The target is an archaeal DNA-binding protein: MDISDITKDSESVSVSAHVVEVGEPRTINTKFGPRDVADAVIEDKTGRINLTLWQEKIDEVKNAKKVEIENAYVREWNNNLSLNFSKNSTLKCVNDGEDEKETTE

The starting binder is a nanobody, numbered sequentially like the target: QVQLVESGGGLVQVGGSLRLSCVVSGSLFFVHSVGWYRQAPGKRREMVADISSLGTTEYAGSVKGRFTISRDNAKKTSYLQMNNVKPEDTGVYYCRLNVFRDYWGQGTQVTVSS

Here is the predicted structure of the unmutated complex.
Amino acid sequence: MDISDITKDSESVSVSAHVVEVGEPRTINTKFGPRDVADAVIEDKTGRINLTLWQEKIDEVKNAKKVEIENAYVREWNNNLSLNFSKNSTLKCVNDGEDEKETTE
Amino acid sequence: QVQLVESGGGLVQVGGSLRLSCVVSGSLFFVHSVGWYRQAPGKRREMVADISSLGTTEYAGSVKGRFTISRDNAKKTSYLQMNNVKPEDTGVYYCRLNVFRDYWGQGTQVTVSS
């Protein structure tokens, strides 16, 4: 689906988007101990959205040019939307290799 | 690295106007709300105004009708237009990028003199 179609009520979001930026990782104290989290911006021709990345996904997306996401869920925080992963979500990092250099894991 | 830099503070007379700016580095600006907060000496930091990534605004009751928040995506900047200022508007004004772990600017002083 297009990023512009995503709403707070979207239940299962699948998008293909470019990675614009992966923000600085931060360590959050959780009930399971410290966990790293970062916010990324992804975009397609229709819009931009935040992508919340935990732990190993941070480096996976940081080095990618594109992501293909399936079955993500939406969180709303202060009238802003973010895509988040659940157990049922998939992430593919796509490196097109023809343009500027990108790396994959 | 997200950095927020406030500017435009200073001395303003009661009933006057002042415009604050907050420049945000990085693309998280486009997908998160920007908030303006203030802290007077001896008081808690309080929300003044907020603007979402989609342009939805919210104001504290004490400033509604006098202050206007806006954002300029091309410049990655939020503005707080302060009109008809009052002595109780004196304080340090901070901008905030509202994510899981908030990013804050260093603040800009606004002093309202009579």

Every structure and effect described here comes from computer prediction, not from measurement.

What does p.His32Asn do in the binder's CDR1, where histidine packs against and hydrogen-bonds to target Asn50? It is predicted to weaken binding, so the starting design stays. No reliable pose emerges to show why.

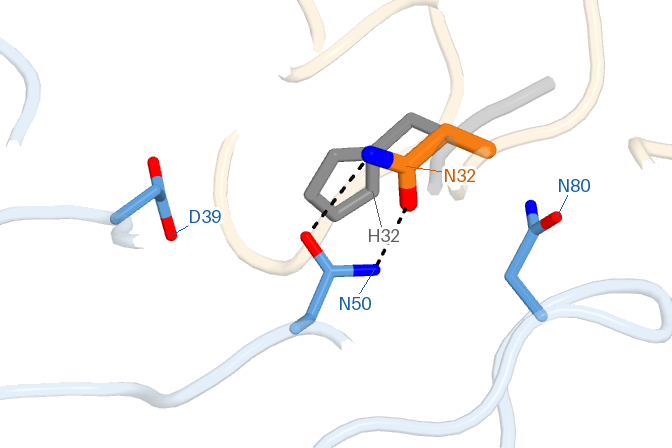
p.His32Asn near target Asp39, Asn50 and Asn80, with old side chains gray, new ones orange and target residues blue. These views use one predicted model apiece and draw its polar contacts as dashes; only those that persist from model to model count as bonds in the text.

What if that edit comes with two in CDR3, as p.His32Asn/p.Val99Asn/p.Arg101Gly? Val99 grazes target Asp39 and Trp77, while Arg101 lies against target Arg26 and Ile28 and bonds to Thr27's backbone. Predicted binding strengthens, making this the best design so far. Asn99 and the Gly101 backbone both hydrogen-bond to Asp39, and binder Asp102 gains a salt bridge with Arg26. Removing a positive charge beside Arg26 may help, though neither CDR3 edit is tested alone.

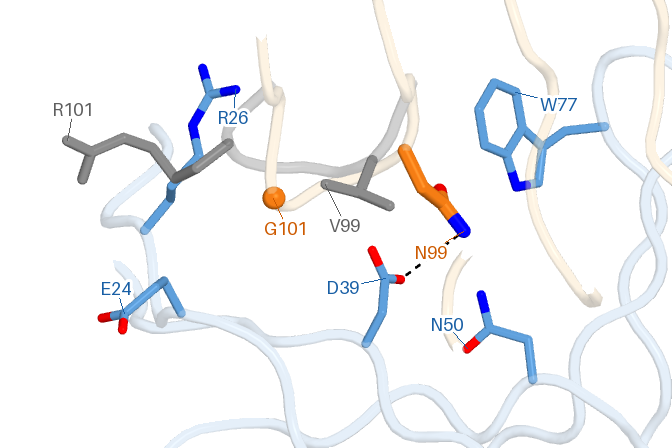
p.Arg101Gly and p.Val99Asn near target Arg26, Asp39 and Trp77, with the old binder overlaid on the new pose.

How does p.Leu28Phe/p.Leu54Phe/p.Asn99Leu/p.Gly101Asp fare? Leu28 touches target Glu21, Asp39 and Val41, CDR2's Leu54 touches target Asn79, and positions 99 and 101 bond to Asp39. The candidate is predicted to weaken binding greatly and is dropped. Its pose is uncertain, but leucine cannot make Asn99's side-chain bond, and aspartate might repel Asp39.

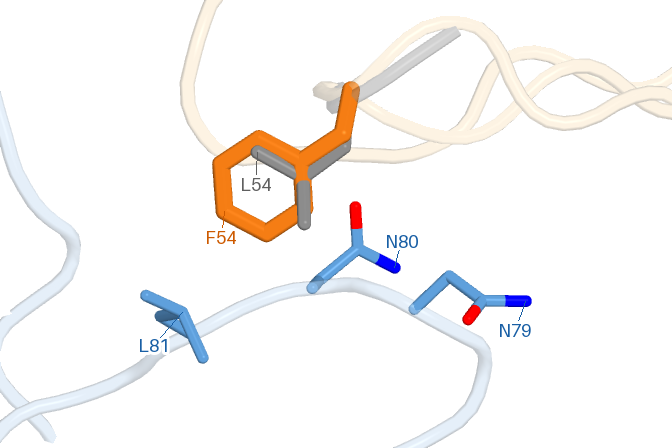
p.Leu54Phe near target Asn79, Asn80 and Leu81, overlaid on the earlier pose.

And p.Leu54Lys/p.Asn98Gly/p.Phe100Leu/p.Asp102Gly? Leu54 meets target Asn79, Asn98 has no stable partner, and Asp102 pairs with target Arg26. Phe100 rests on target Ile28, Val37 and Thr52 and bonds to Asp39 through its backbone. Together the edits are predicted to strengthen binding, and all are kept. Lys54 makes no lasting contact and Gly98 only brushes Asp39, but Leu100 packs against target Trp54, and the backbone at binder positions 99, 100 and 102 bonds to Arg26. The added glycines may let CDR3 settle around that arginine.

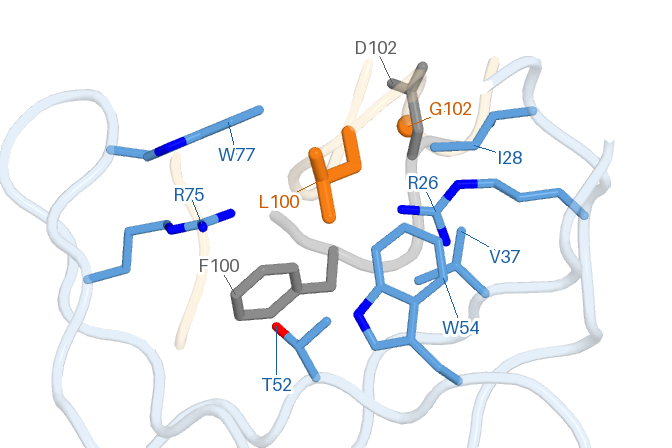
p.Phe100Leu and p.Asp102Gly near target Arg26, Ile28 and Trp54, with the old binder overlaid on the new pose.

Does p.Gly26His matter, at a CDR1 position that only skims target Glu21? Binding is predicted to strengthen, and the histidine is carried forward. Its ring lies against Glu21, binder Ser27 gains packing and a hydrogen bond there, and binder Val2 meets target Glu24. The larger side chain probably steadies this edge of the interface.

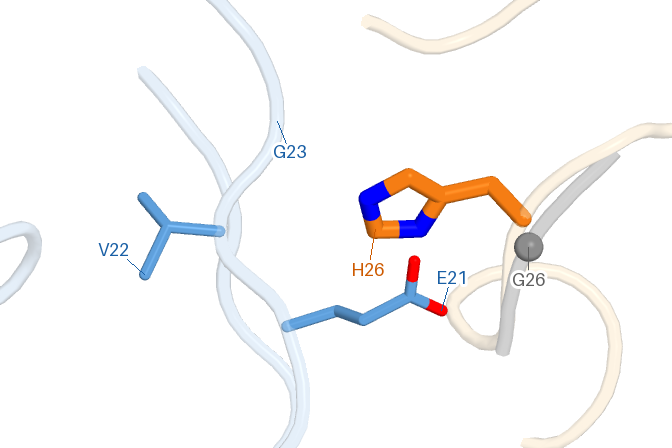
p.Gly26His beside target Glu21, Val22 and Gly23.

What happens when p.Tyr103Phe removes a hydroxyl from CDR3? The tyrosine packs along target Gly23, Glu24 and Arg26, hydrogen-bonding to Arg26 and to the backbones of Glu24 and Asp39. Predicted binding weakens sharply, so tyrosine stays. Phenylalanine still touches Glu24 and Arg26 but makes none of those bonds, suggesting that the hydroxyl anchors the ring.

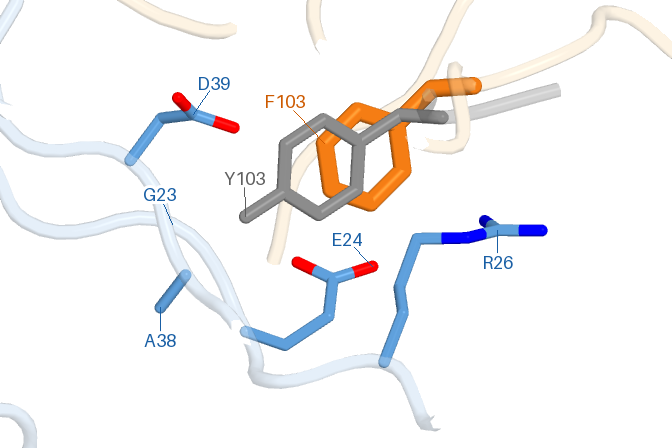
p.Tyr103Phe among target Gly23, Glu24, Arg26 and Asp39.

What comes of p.Phe30Trp/p.Ser52His/p.Thr56Ala/p.Glu58Tyr? Phe30 leans on target Arg48. In CDR2, Ser52 and Thr56 touch target Asn79, the threonine also hydrogen-bonding to it, while Glu58 has no regular contact. This set is predicted to weaken binding greatly and is discarded. Without a trustworthy pose, no single cause can be identified.

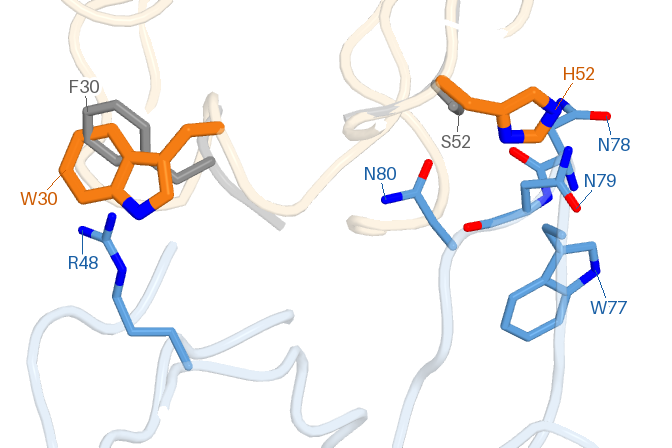
p.Phe30Trp and p.Ser52His near target Arg48 and Asn79, overlaid on the earlier pose.

How about p.Phe30Gly/p.Ser33Ala/p.Asp50Ser/p.Thr56His? Phe30 and Thr56 again start against target Arg48 and Asn79, Ser33's backbone bonds to target Asn80, and binder Asp50 touches target Asn78. Here binding is predicted to strengthen, giving a new best design so far. Ala33 keeps the backbone bond and packs against Asn78, His56 rests on Asn79, and Gly30 and Ser50 make no persistent contact. Smaller residues may let the target's asparagine loop sit closer, but the credit belongs to the group.

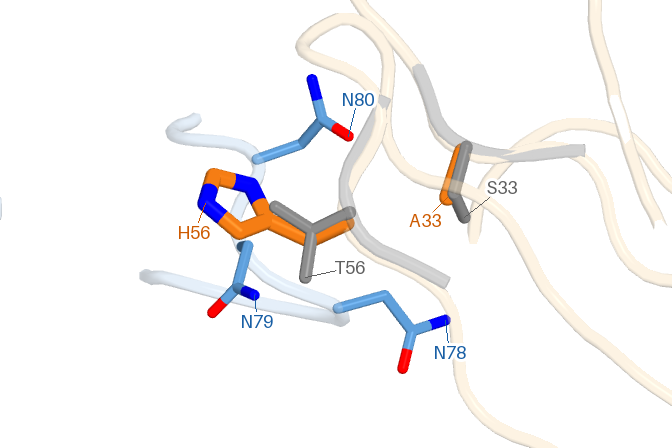
p.Ser33Ala and p.Thr56His beside target Asn78, Asn79 and Asn80.

Can methionine stand in for the leucine lying across target Asp39, Ala40 and Val41, as in p.Leu28Met? The edit is predicted to weaken binding substantially and is not kept. Methionine retains only Asp39, and binder Ser27 and Leu100 lose packing too. Leucine's branched shape seems to fit this strand better than a flexible, unbranched chain.

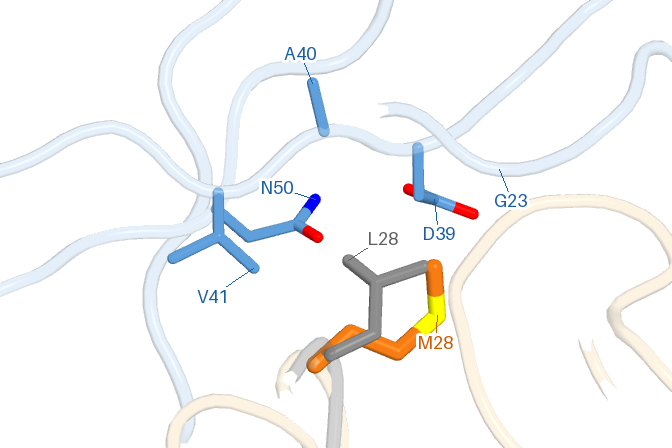
p.Leu28Met over target Asp39, Ala40 and Val41.

What follows from p.His26Gly/p.Leu28Phe/p.His56Ser/p.Gly101Ala? The histidines touch target Glu21 and Asn79 respectively, Leu28 covers the same strand, and Gly101 now just grazes target Arg26 and Ile28. Predicted binding weakens markedly, and the candidate is set aside. Phe28 spreads onto Glu21 and Gly23, and Ala101 bonds to Arg26 through its backbone, but Gly26 and Ser56 scarcely reach their partners and binder Val2 leaves target Glu24. Reversing the helpful histidine edit at 26 plausibly contributes.

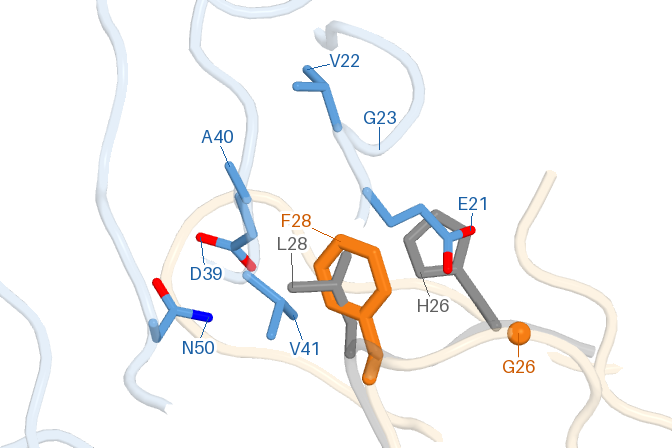
p.Leu28Phe and p.His26Gly near target Glu21, Asp39 and Val41.

Where does p.Leu28Lys/p.His56Arg/p.Gly102Trp/p.Tyr103Ile lead? Leu28 sits on target Asp39 to Val41, His56 on Asn79 and Gly102 lightly on Arg26, while Tyr103 bonds to Glu24, Arg26 and Asp39. Binding is predicted to weaken greatly, so nothing is adopted. No dependable pose forms, though losing the tyrosine hydroxyl was already costly by itself.

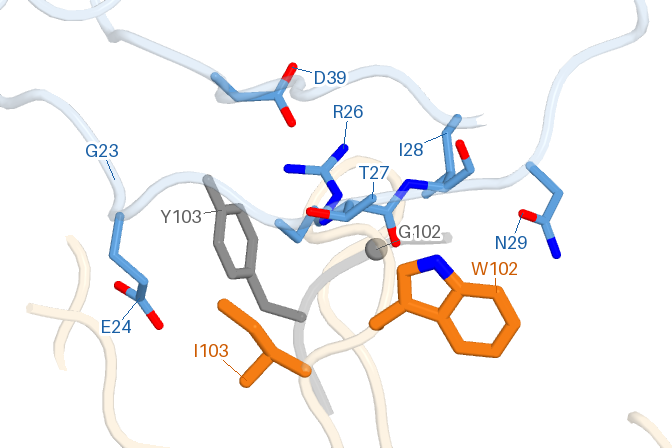
p.Tyr103Ile and p.Gly102Trp near target Glu24, Arg26 and Asp39, overlaid on the earlier pose.

What does p.Ser27Tyr change, given that this CDR1 serine bonds to target Glu21 through both backbone and side chain? It is predicted to weaken binding, and serine remains. Tyrosine keeps the backbone bond and reaches target Val20, but loses the side-chain bond. The extra packing apparently does not replace a short, well-placed hydroxyl.

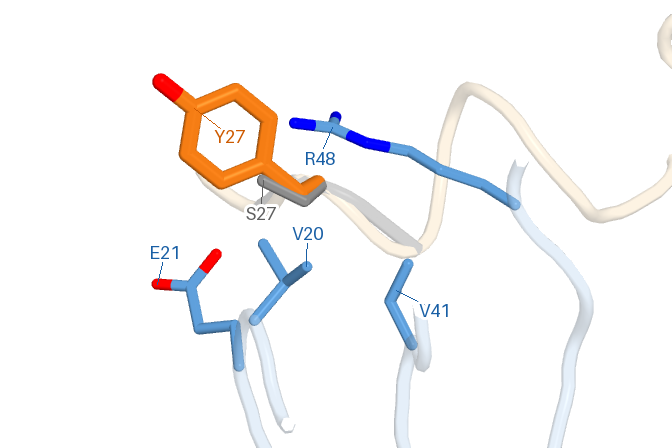
p.Ser27Tyr beside target Val20 and Glu21.

What is the effect of p.Leu100Pro, where leucine packs against target Ile28 and Trp54 and its backbone bonds to Arg26? Predicted binding weakens steeply, and leucine is retained. Proline touches target Trp77 instead, and the backbone bonds from positions 99 and 100 to Arg26 vanish, although Gly101 gains one. Its rigid ring, with no backbone NH, probably reshapes the loop.

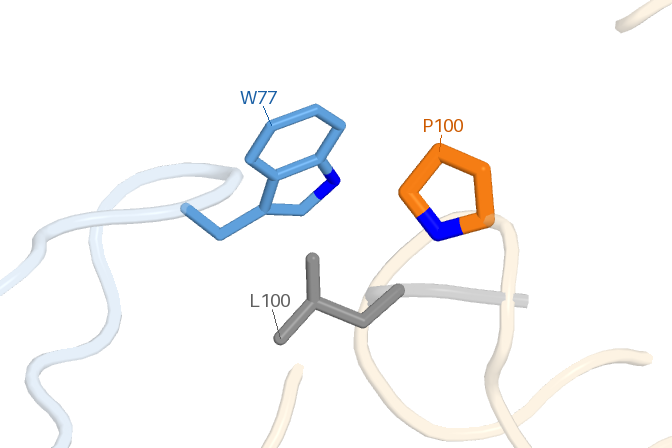
p.Leu100Pro near target Trp77, with the old binder overlaid on the new pose.

How does p.Ser27Ile/p.Val31Thr/p.Ser53Gln/p.Leu100Trp compare? Ser27 bonds to target Glu21, Val31 lies along target Arg48 to Asn50, both Val31 and Ser53 bond to target Asn80, and Leu100 touches Ile28 and Trp54. The combination is predicted to weaken binding greatly and is rejected. Thr31 and Trp100 keep the old contacts and add others, but Ile27 and Gln53 only pack where the serines made hydrogen bonds. Those lost bonds are a likely cost.

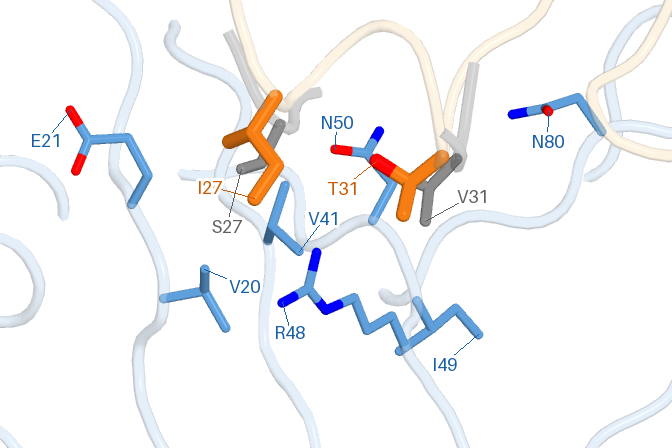
p.Val31Thr and p.Ser27Ile near target Glu21, Arg48, Asn50 and Asn80.

And p.Ser27Ala/p.Asn32Pro/p.Leu100Ala? Ser27 and Asn32 hydrogen-bond to target Glu21 and Asn50 respectively, and Leu100 rests between Ile28 and Trp54. Predicted binding weakens by a wide margin, leaving the best design so far unchanged. The pose is unreliable, but trimming polar and hydrophobic contacts together could explain the result.

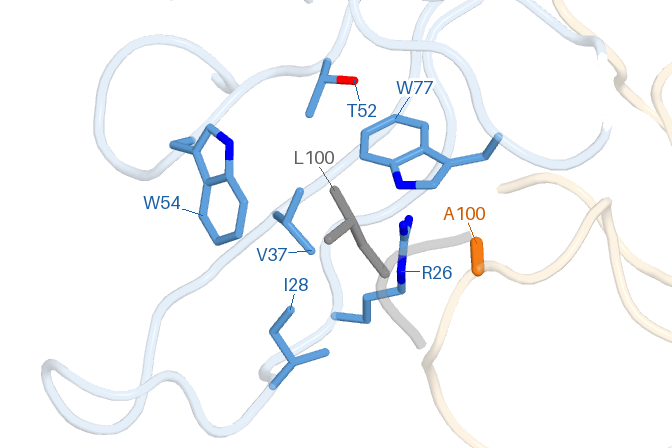
p.Leu100Ala near target Arg26, Ile28 and Trp54, overlaid on the earlier pose.

What does p.Gly101Leu bring to a position in only faint contact with target Arg26 and Ile28? It is predicted to weaken binding greatly, so glycine stays. The new leucine packs against Ile28 and Val37, but Leu100 loses Ile28, and positions 99 and 100 lose their backbone bonds to Arg26. Glycine probably permits a loop shape that a side chain disturbs.

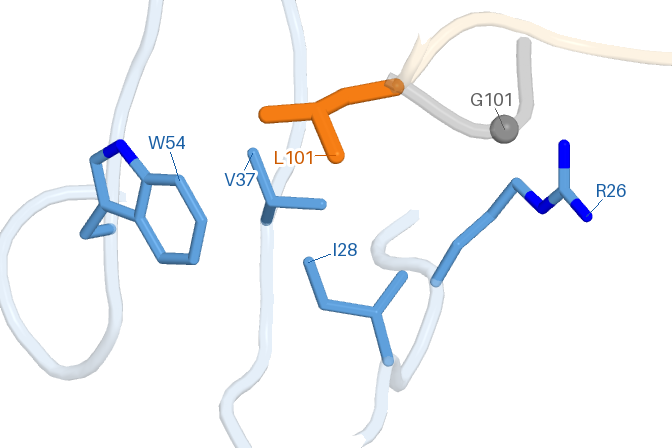
p.Gly101Leu among target Arg26, Ile28, Val37 and Trp54.

What about p.Leu28Thr/p.His56Tyr/p.Gly101Phe/p.Gly102Lys? Leu28 covers target Asp39 to Val41, His56 meets Asn79, and both glycines brush Arg26. Binding is predicted to weaken severely, and these edits are dropped. No credible pose shows the cause, though the result agrees with the single edits at 28 and 101.

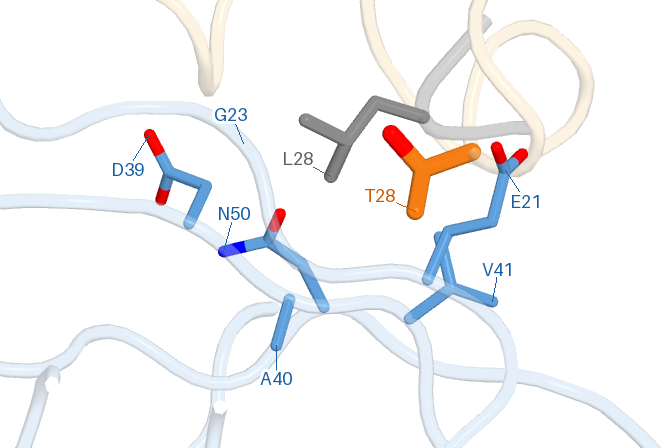
p.Leu28Thr near target Asp39, Ala40 and Val41, overlaid on the earlier pose.

The best design overall is the one completed by p.Phe30Gly/p.Ser33Ala/p.Asp50Ser/p.Thr56His, with a confidently modelled interface and far stronger predicted binding than the start: QVQLVESGGGLVQVGGSLRLSCVVSHSLFGVNAVGWYRQAPGKRREMVASISSKGHTEYAGSVKGRFTISRDNAKKTSYLQMNNVKPEDTGVYYCRLGNLGGYWGQGTQVTVSS

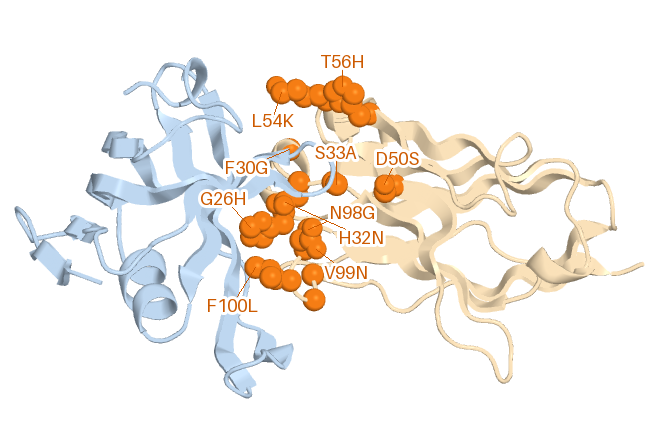
The final complex, with the target pale blue, the binder pale orange and side chains that differ from the start as orange spheres.

Against this target, the predictions favor a CDR1 with histidine at 26 and serine at 27 for target Glu21, and leucine at 28 across target Asp39 to Val41. In CDR3 they favor leucine at 100 against target Ile28 and Trp54, glycine at 101, a backbone free to bond to target Arg26, and tyrosine at 103 for its hydrogen bonds. Binder Val31, Asn32, Ala33, Ser52, Ser53 and His56 cover target Arg48 to Asn50 and Asn78 to Asn80 with mostly small or polar side chains, although their individual worth is less certain.

The predictions disfavor replacing Leu28, removing the Tyr103 hydroxyl, placing proline at 100 or bulk at 101, and trading well-placed hydrogen bonds for extra packing.